# Minibinder designs against a Brevibacterium PKD domain-containing protein

The target is a PKD domain-containing protein from Brevibacterium.

Target sequence: MTWEDVGETSIPPSDIFVMPEGWGVVNKPVAVWAGNNSSRTETMELAGYTVEIRVTPAEYKWNFGDGHTTTTTSAGRKPRYAHDADISHSYTESGEYTINLTTSYVGQFRVDGGAWEDIPGTAEIASTPVPVEVYRYVRYLVDEDCTKNPDGPDCP

Starting binder: QTKYYAFEFLGISLEKFRQFLKNNGFDSDEFEDLTDDTKVLLIERDKDGNKVGPPEEFTAKDLR

The two are predicted to dock like this:
């Protein structure tokens, strides 16, 4: 049995969660975690046989849209604050990015209640991408005169 | 002589930036030695770098 026989479209994609939702700030962490990715068993009929298939997420391949990727074995979790996240990414430039996730599943099957057999390889299931708009700020000291005359020398 | 901390932010609204400061920014390394009465100037710019309005003055307490 192959992953083509399973039909990878029968495995629902993981959800991508992001904090802050939909945005971030340059050089500050954006937290990510995955949902809808628990182990599951499904039953199908194939050529008159009853086939049970069980799949388990094994790897999470994150692409942050800025050329950076990371692979985790954990889905992560929703943190209280983004800087406390299990999985995070900090963008170095402002812009519009798209976060992509591919979840790799391992699986086994059995026919008519027989012995479980491994499905060779993995199923690679892509999630719906999530956009993140990244903003920047700078912090500096200014003279009080800049609040009164913003066009003065040494004023931004 | 008198100095303000200024935060200049591009393409993000004042409301979202204040939310960022409250939740994530004010306790970072960038805000060392801020007391409640520290004066802070917020400068909103659009994505092209143009000022959206006049700078707005707050205290650190106002932003927490």
């Amino acid at each position: 049995m192959t992953w083509e026989d399973v039909g990878e479209t029968s495995i629902p994609p993981s959800d991508i969660f992001v904090m802050p939702e939909g945005w971030g700030v340059v050089n500050k962490p954006v937290a990510v975690w995955a949902g809808n990715n628990s182990s599951r068993t499904e039953t199908m009929e194939l050529a008159g046989y009853t086939v049970e298939i069980r799949v388990t997420p094994a790897e999470y391949k994150w692409n942050f849209g800025d050329g950076h990727t990371t692979t985790t074995t954990s889905a992560g979790r929703k943190p209280r604050y983004a800087h406390d996240a299990d999985i995070s990414h900090s963008y170095t430039e402002s812009g519009e990015y798209t976060i992509n996730l591919t979840t790799s599943y391992v699986g086994q099957f059995r026919v008519d209640g027989g012995a479980w057999e491994d499905i060779p390889g993995t199923a690679e299931i892509a999630s719906t991408p999530v956009p993140v708009e990244v903003y920047r700020y700078v912090r500096y000291l200014v003279d009080e005169d800049c609040t009164k005359n913003p066009d003065g020398p040494d004023c931004p | 002589q008198t100095k303000y901390y200024a935060f200049e932010f591009l393409g993000i609204s004042l409301e979202k930036f204040r939310q960022f400061l409250k939740n994530n920014g004010f306790d970072s390394d960038e805000f060392e030695d801020l007391t409640d009465d520290t004066k802070v100037l917020l400068i909103e710019r659009d994505k092209d770098g143009n000022k959206v309005g006049p700078p707005e003055e707050f205290t650190a307490k106002d932003l927490r």

All structures and binding effects here are model predictions, and experiments might show otherwise.

## The binder's helices and second strand

Against the target, the T2G/F20N/E30D/K47L variant is predicted to perform worse than the parent sequence, which stays. In the binder's first helix, F20 rests on target W23, V25, K28 and Y137, while the small, polar N20 reaches only W23. Binder D30 gains a salt bridge to target K28, but L47 loses the one to target E133 and G2 stops packing on target E144. Lost hydrophobic cover is a plausible cause, though no mutation is isolated.

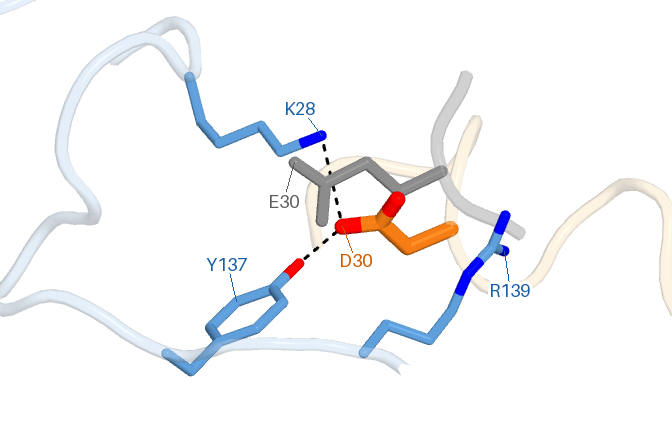
E30D near target K28, Y137 and R139, with the old binder laid onto the new pose, the old side chain gray, the new orange and target residues blue. Here and below, any dashes link polar atoms that lie close in one sampled model; the text counts only contacts that most of the models share.

Seemingly, the R45F variant's predicted affinity is about the same as the parent's. Binder R45, in the second strand, only grazes target P156, and the phenylalanine finds no lasting partner. The mutation is not kept.

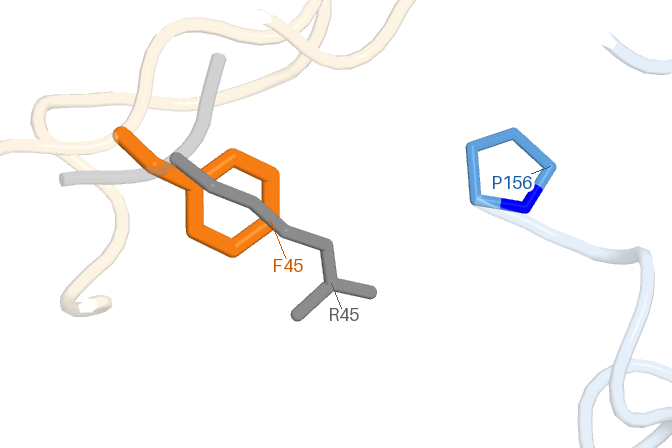
R45F beside target P156.

I'd call K16F a predicted loser for binding the target, and it is dropped. Both side chains merely brush target W23 from the binder's first helix. Elsewhere, binder F9 gains target Y137 and binder L41 leaves target T147, but these shifts do not clearly explain the decline.

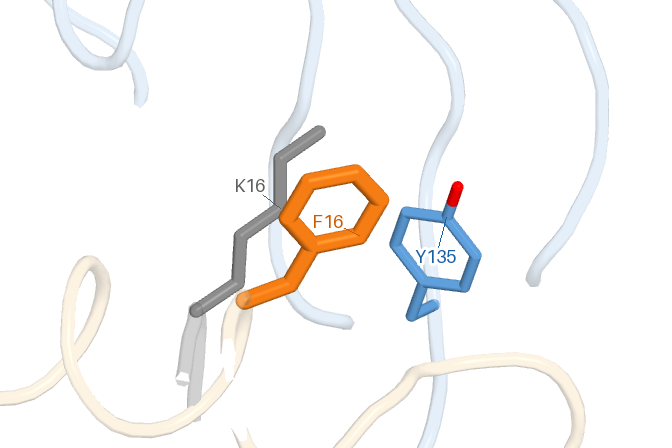
K16F beside target Y135.

## Around the target's W23, Y135 and Y137

Against the target, the I12M variant is predicted to perform better than the parent. Both residues pack on target W23 and Y135 from the loop after the binder's first strand. With the partners unchanged, the inference is one of fit: unbranched, flexible methionine may settle more easily against the rings. I12M joins the parent sequence.

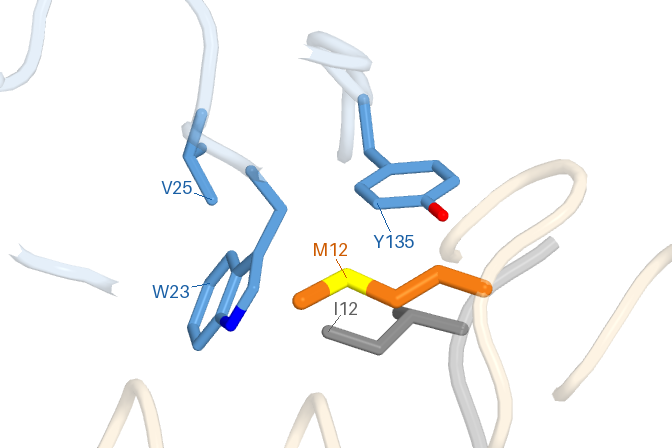
I12M with target W23, V25 and Y135.

The E30W variant's modelled affinity seems about equal to the parent's, so it is not adopted. In the binder's second helix, E30 forms a salt bridge with target K28, hydrogen-bonds to Y137 and lies against R139. Tryptophan simply packs on K28 and Y137, perhaps making up in surface what it loses in polar bonds.

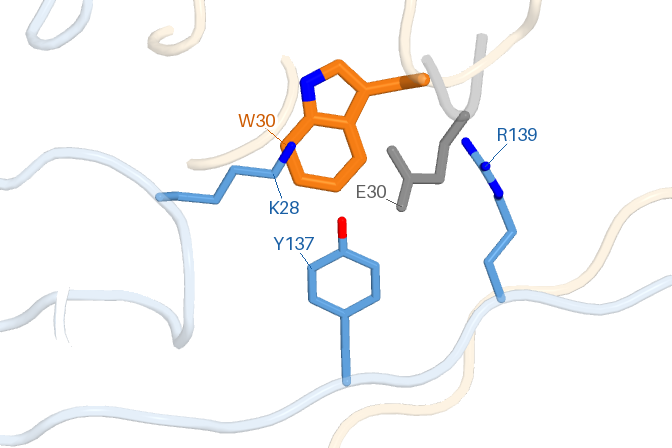
E30W with target K28, Y137 and R139.

I'd call L10I/M12I/K16D/E56K a loser for predicted binding, and M12 stays. Binder I12 holds target Y135 but loses W23. Binder K16, which packs on both rings in this parent, becomes a short aspartate that scarcely reaches W23. Binder position 10 keeps its backbone bond to target R136, and position 56 stays out of contact. Thinner cover of the rings probably contributes.

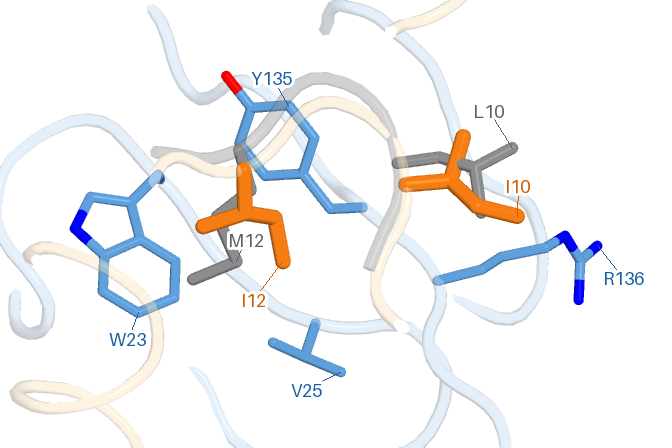
M12I and L10I with target W23, V25, Y135 and R136.

Against the target, the F9W variant is expected to perform worse than the parent, and is discarded. F9, in the binder's first strand, only skims target R136 and Y137, whereas tryptophan packs on Y137. The contacts do not explain the loss, and a new contact is evidently no guarantee of improvement.

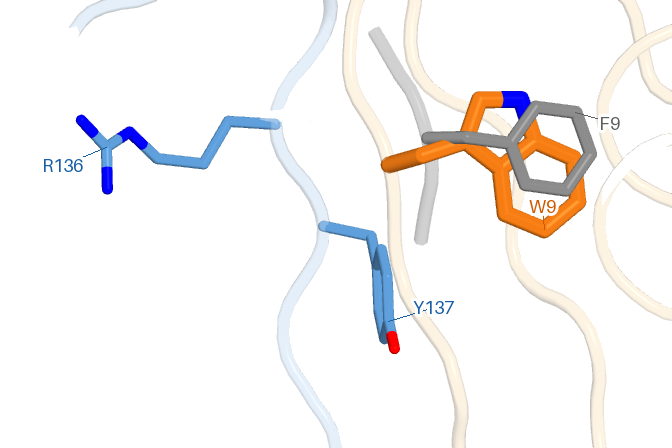
F9W beside target R136 and Y137.

The M12W/K16P/F17Y/K39L variant's predicted affinity appears far lower, and the parent stands. No reliable pose emerges, so its contacts cannot be read. In the parent, binder M12 and K16 cover target W23 and Y135, and binder F17 meets target Y137, while binder K39 has no steady partner. Tryptophan may crowd this patch and proline may disrupt the helix, but neither is tested alone.

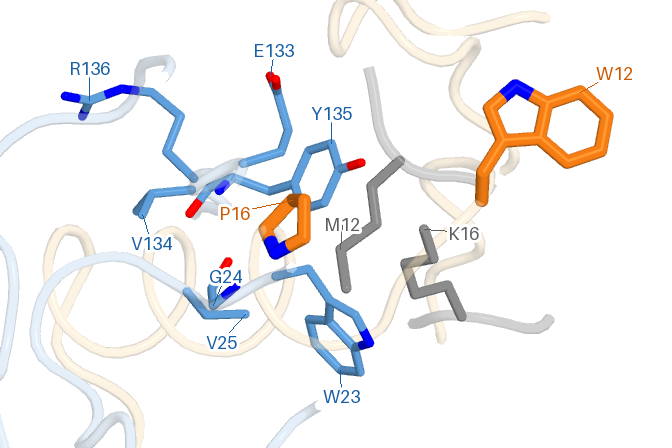
M12W and K16P, laid onto the earlier design's pose, near target W23, V25, Y135 and R136.

## Along the paired strands

I'd call E8V/F20D a heavy loser for predicted binding, and it is dropped. In the binder's first strand, V8 keeps the backbone bond to target V138 and packing on Y140, giving up a hydrogen bond to Y140 while reaching P156. Binder D20 retains only target W23 of the phenylalanine's partners. A charge on this largely hydrophobic patch is the likelier culprit.

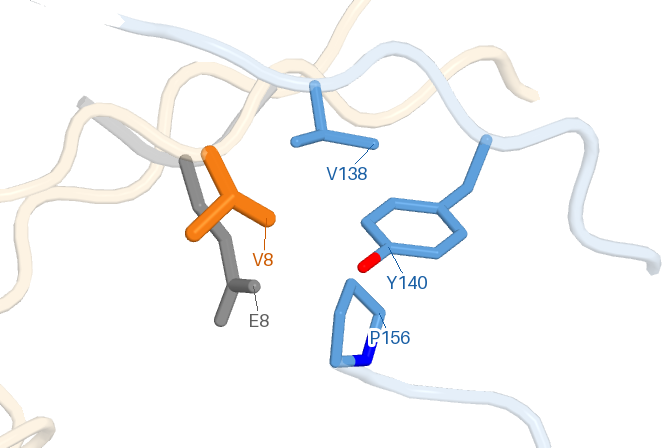
E8V with target V138, Y140 and P156.

Against the target, the E8I/L10Q variant is predicted to perform on par with the parent, which is retained. Binder I8 packs on target V138, Y140 and P156, while binder Q10 loses the backbone bond to target R136. The effects may cancel. Tolerance of a branched hydrophobe at position 8 also supports suspecting F20D in the previous design.

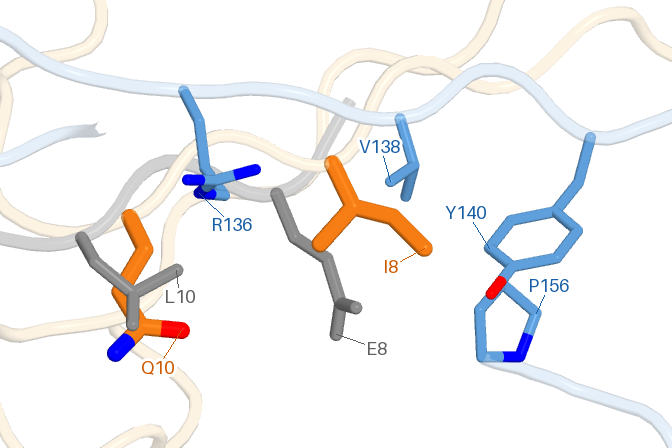
E8I and L10Q with target R136, V138, Y140 and P156.

Seemingly, Y5V/F7V/F9V/S28T leaves the computed affinity about the same, and it is not carried forward. Binder V5 keeps target R139 but loses L141, and V7 still packs on target Y137 and R139. Binder positions 9 and 28 remain marginal, while binder Y4 and K39 pick up target D154. Valine suits strands, and the aromatic rings here appear dispensable.

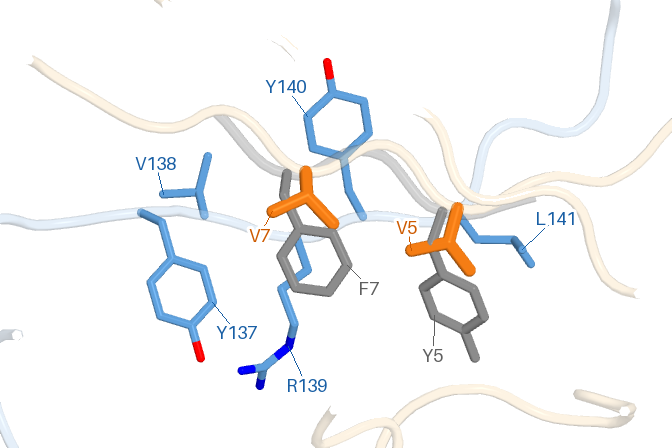
F7V and Y5V along target Y137 through L141.

I'd call F7W/L41M neutral for predicted binding, so the parent is unchanged. Binder W7 meets target Y137 and R139, just as phenylalanine and valine do, suggesting a position tolerant of size. M41, in the binder's second strand, reaches target C146, and binder K39 and E57 gain polar bonds to target D145 and T147, respectively, without net benefit.

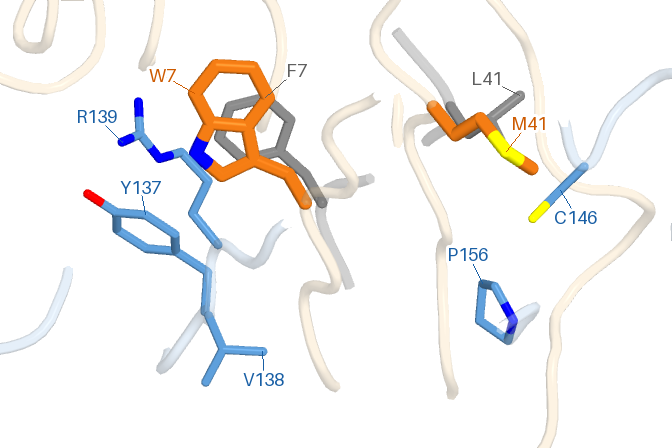
F7W and L41M with target Y137, R139, C146 and P156.

Against the target, the E8Q variant is expected to match the parent, and is not kept. Glutamine preserves the backbone bond to target V138 and packing on Y140, but loses the hydrogen bond to Y140. Neither that bond nor the charge seems essential.

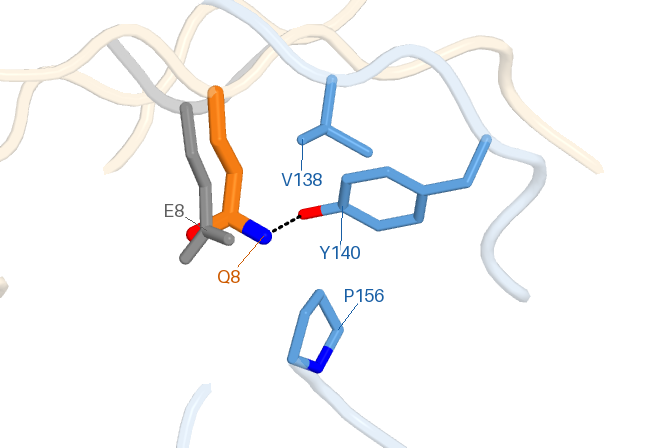
E8Q with target V138, Y140 and P156.

The Y4A/L10Y variant's predicted affinity appears higher, and it becomes the parent sequence. Binder A4 sheds the tyrosine's packing on target V142 and E144 but keeps its backbone bond to V142. Binder K39 and E57 now reach target T147, possibly using the freed space. At the strand's other end, binder Y10 adds packing on target R136, a side chain well suited to lying against a ring. Either mutation could supply the gain.

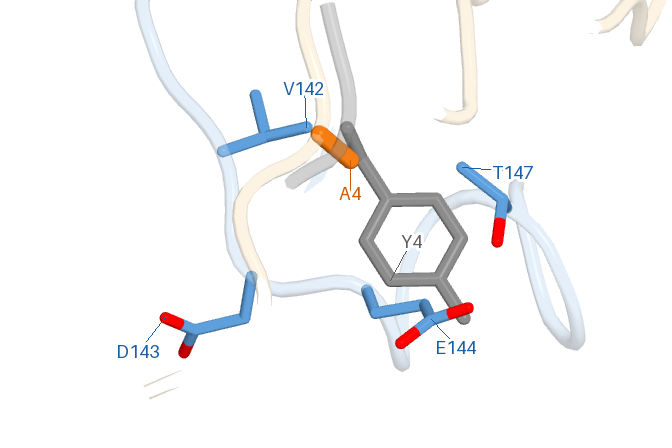
Y4A beside target V142, D143, E144 and T147.

I'd call Y10I/P55K a predicted loser for binding, so Y10 stays. Binder I10 keeps the backbone bond to target R136 but no longer packs on it. K55, in a binder loop, hydrogen-bonds to the backbone of target P150 and P156, where proline only grazed P150. The result fits a useful ring at position 10, although removing the proline may carry its own cost.

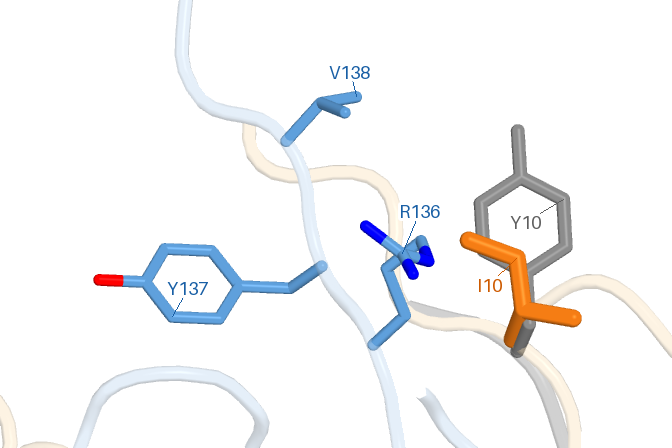
Y10I with target R136, Y137 and V138.

## The target's C-terminal loop and the flanking contacts

Against the target, the T2N/A6W/N24E/F31L variant is predicted to perform better, and becomes the parent. Binder A6 packs only on target Y140, whereas W6 also spans V142, C146, P150, C155 and P156, a nonpolar pocket suited to a broad ring. Binder E24, at the first helix's end, hydrogen-bonds to target K28, A82 and H83, and binder N2 adds hydrogen bonds to target E144. Binder L31 makes no steady contact, and E8 loses its side-chain contacts. W6 is the most conspicuous change, but the credit cannot be divided.

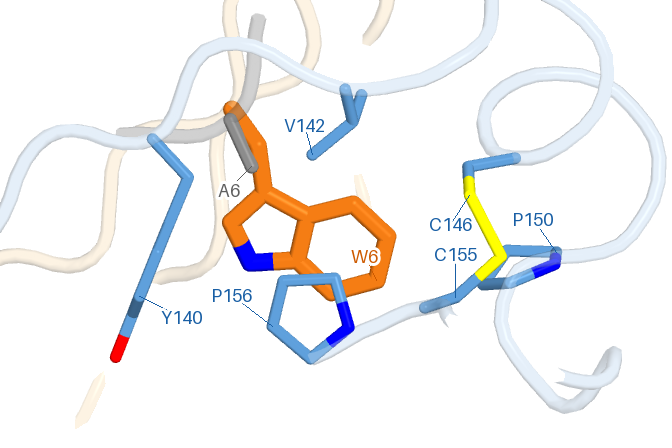
A6W among target Y140, V142, C146, P150, C155 and P156.

Seemingly, the W6Y/F20I/E30Q/E57Q variant's modelled affinity is lower, and it is rejected. Binder Y6 fills much of the pocket and hydrogen-bonds to the backbone of target C146, but misses C155. Binder I20 trades target K28 and Y137 for Y135, Q30 loses the salt bridge to target R139, and binder position 57 remains marginal. Smaller side chains at both hydrophobic sites may matter, as may the lost charge.

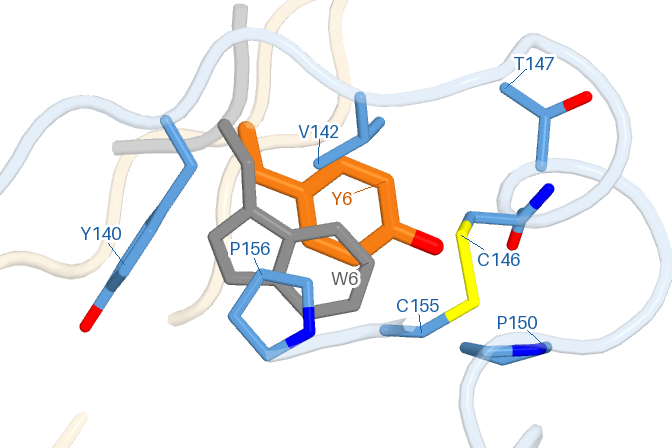
W6Y with target Y140, V142, C146, P150, C155 and P156.

I'd call E8G/Y10D a severe loser for predicted binding, and the parent remains. The backbone bonds to target V138 and R136 survive, but binder D10 loses the packing on R136 and forms no salt bridge in exchange. Glycine and aspartate are both poor strand formers, so a less stable binding strand is a reasonable inference.

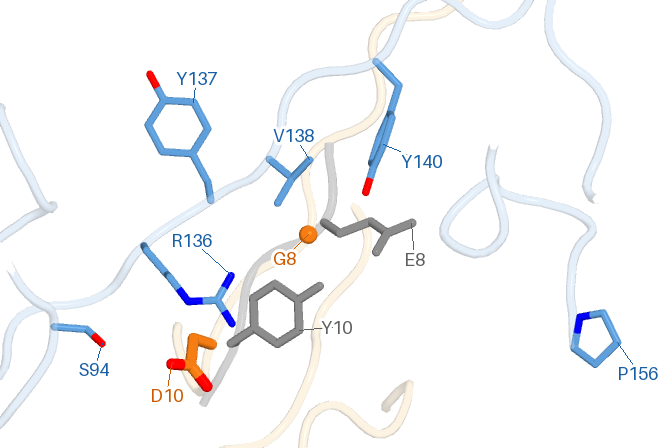
Y10D and E8G with target R136, Y137, V138 and Y140.

## What the target wants

The best design carries T2N/Y4A/A6W/L10Y/I12M/N24E/F31L. It is predicted to bind far better than the starting binder, with a confidently modelled interface.

Final binder: QNKAYWFEFYGMSLEKFRQFLKNEGFDSDELEDLTDDTKVLLIERDKDGNKVGPPEEFTAKDLR

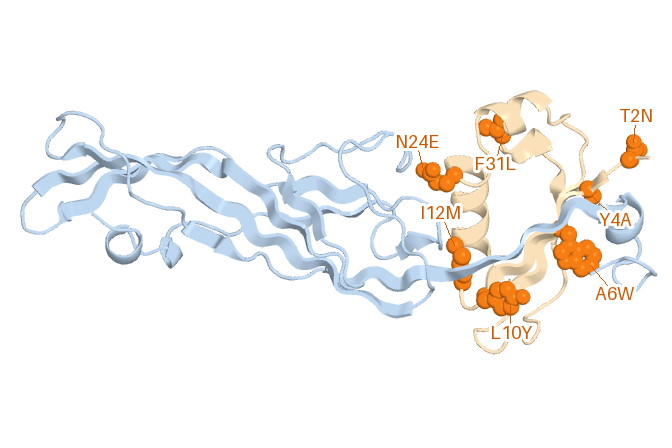
The whole final complex, with the target pale blue, the binder pale orange and side chains that differ from the start as orange spheres.

The predictions favor a binder strand paired with the target's own, with backbone bonds from binder positions 2, 4, 6, 8 and 10 to target E144, V142, Y140, V138 and R136. Along it, they favor tryptophan at 6 for the pocket between target Y140 and P156, tyrosine at 10 against target R136, and room for a small residue at 4. Beside it, they favor binder M12, K16 and F20 over the target's W23 patch, and polar N2 and E24 at the margins. Among these, only M12 and K16 have support from single mutations.

Binder positions 5 and 7 accept smaller hydrophobes, 8 accepts glutamine or isoleucine, and 30 accepts tryptophan, all without predicted net gain in the designs tried. The predictions argue against tryptophan at 9 and phenylalanine at 16. From combined mutations, they also discourage replacing F20, especially with a small polar residue, putting proline in the first helix, and placing glycine or aspartate in the pairing strand.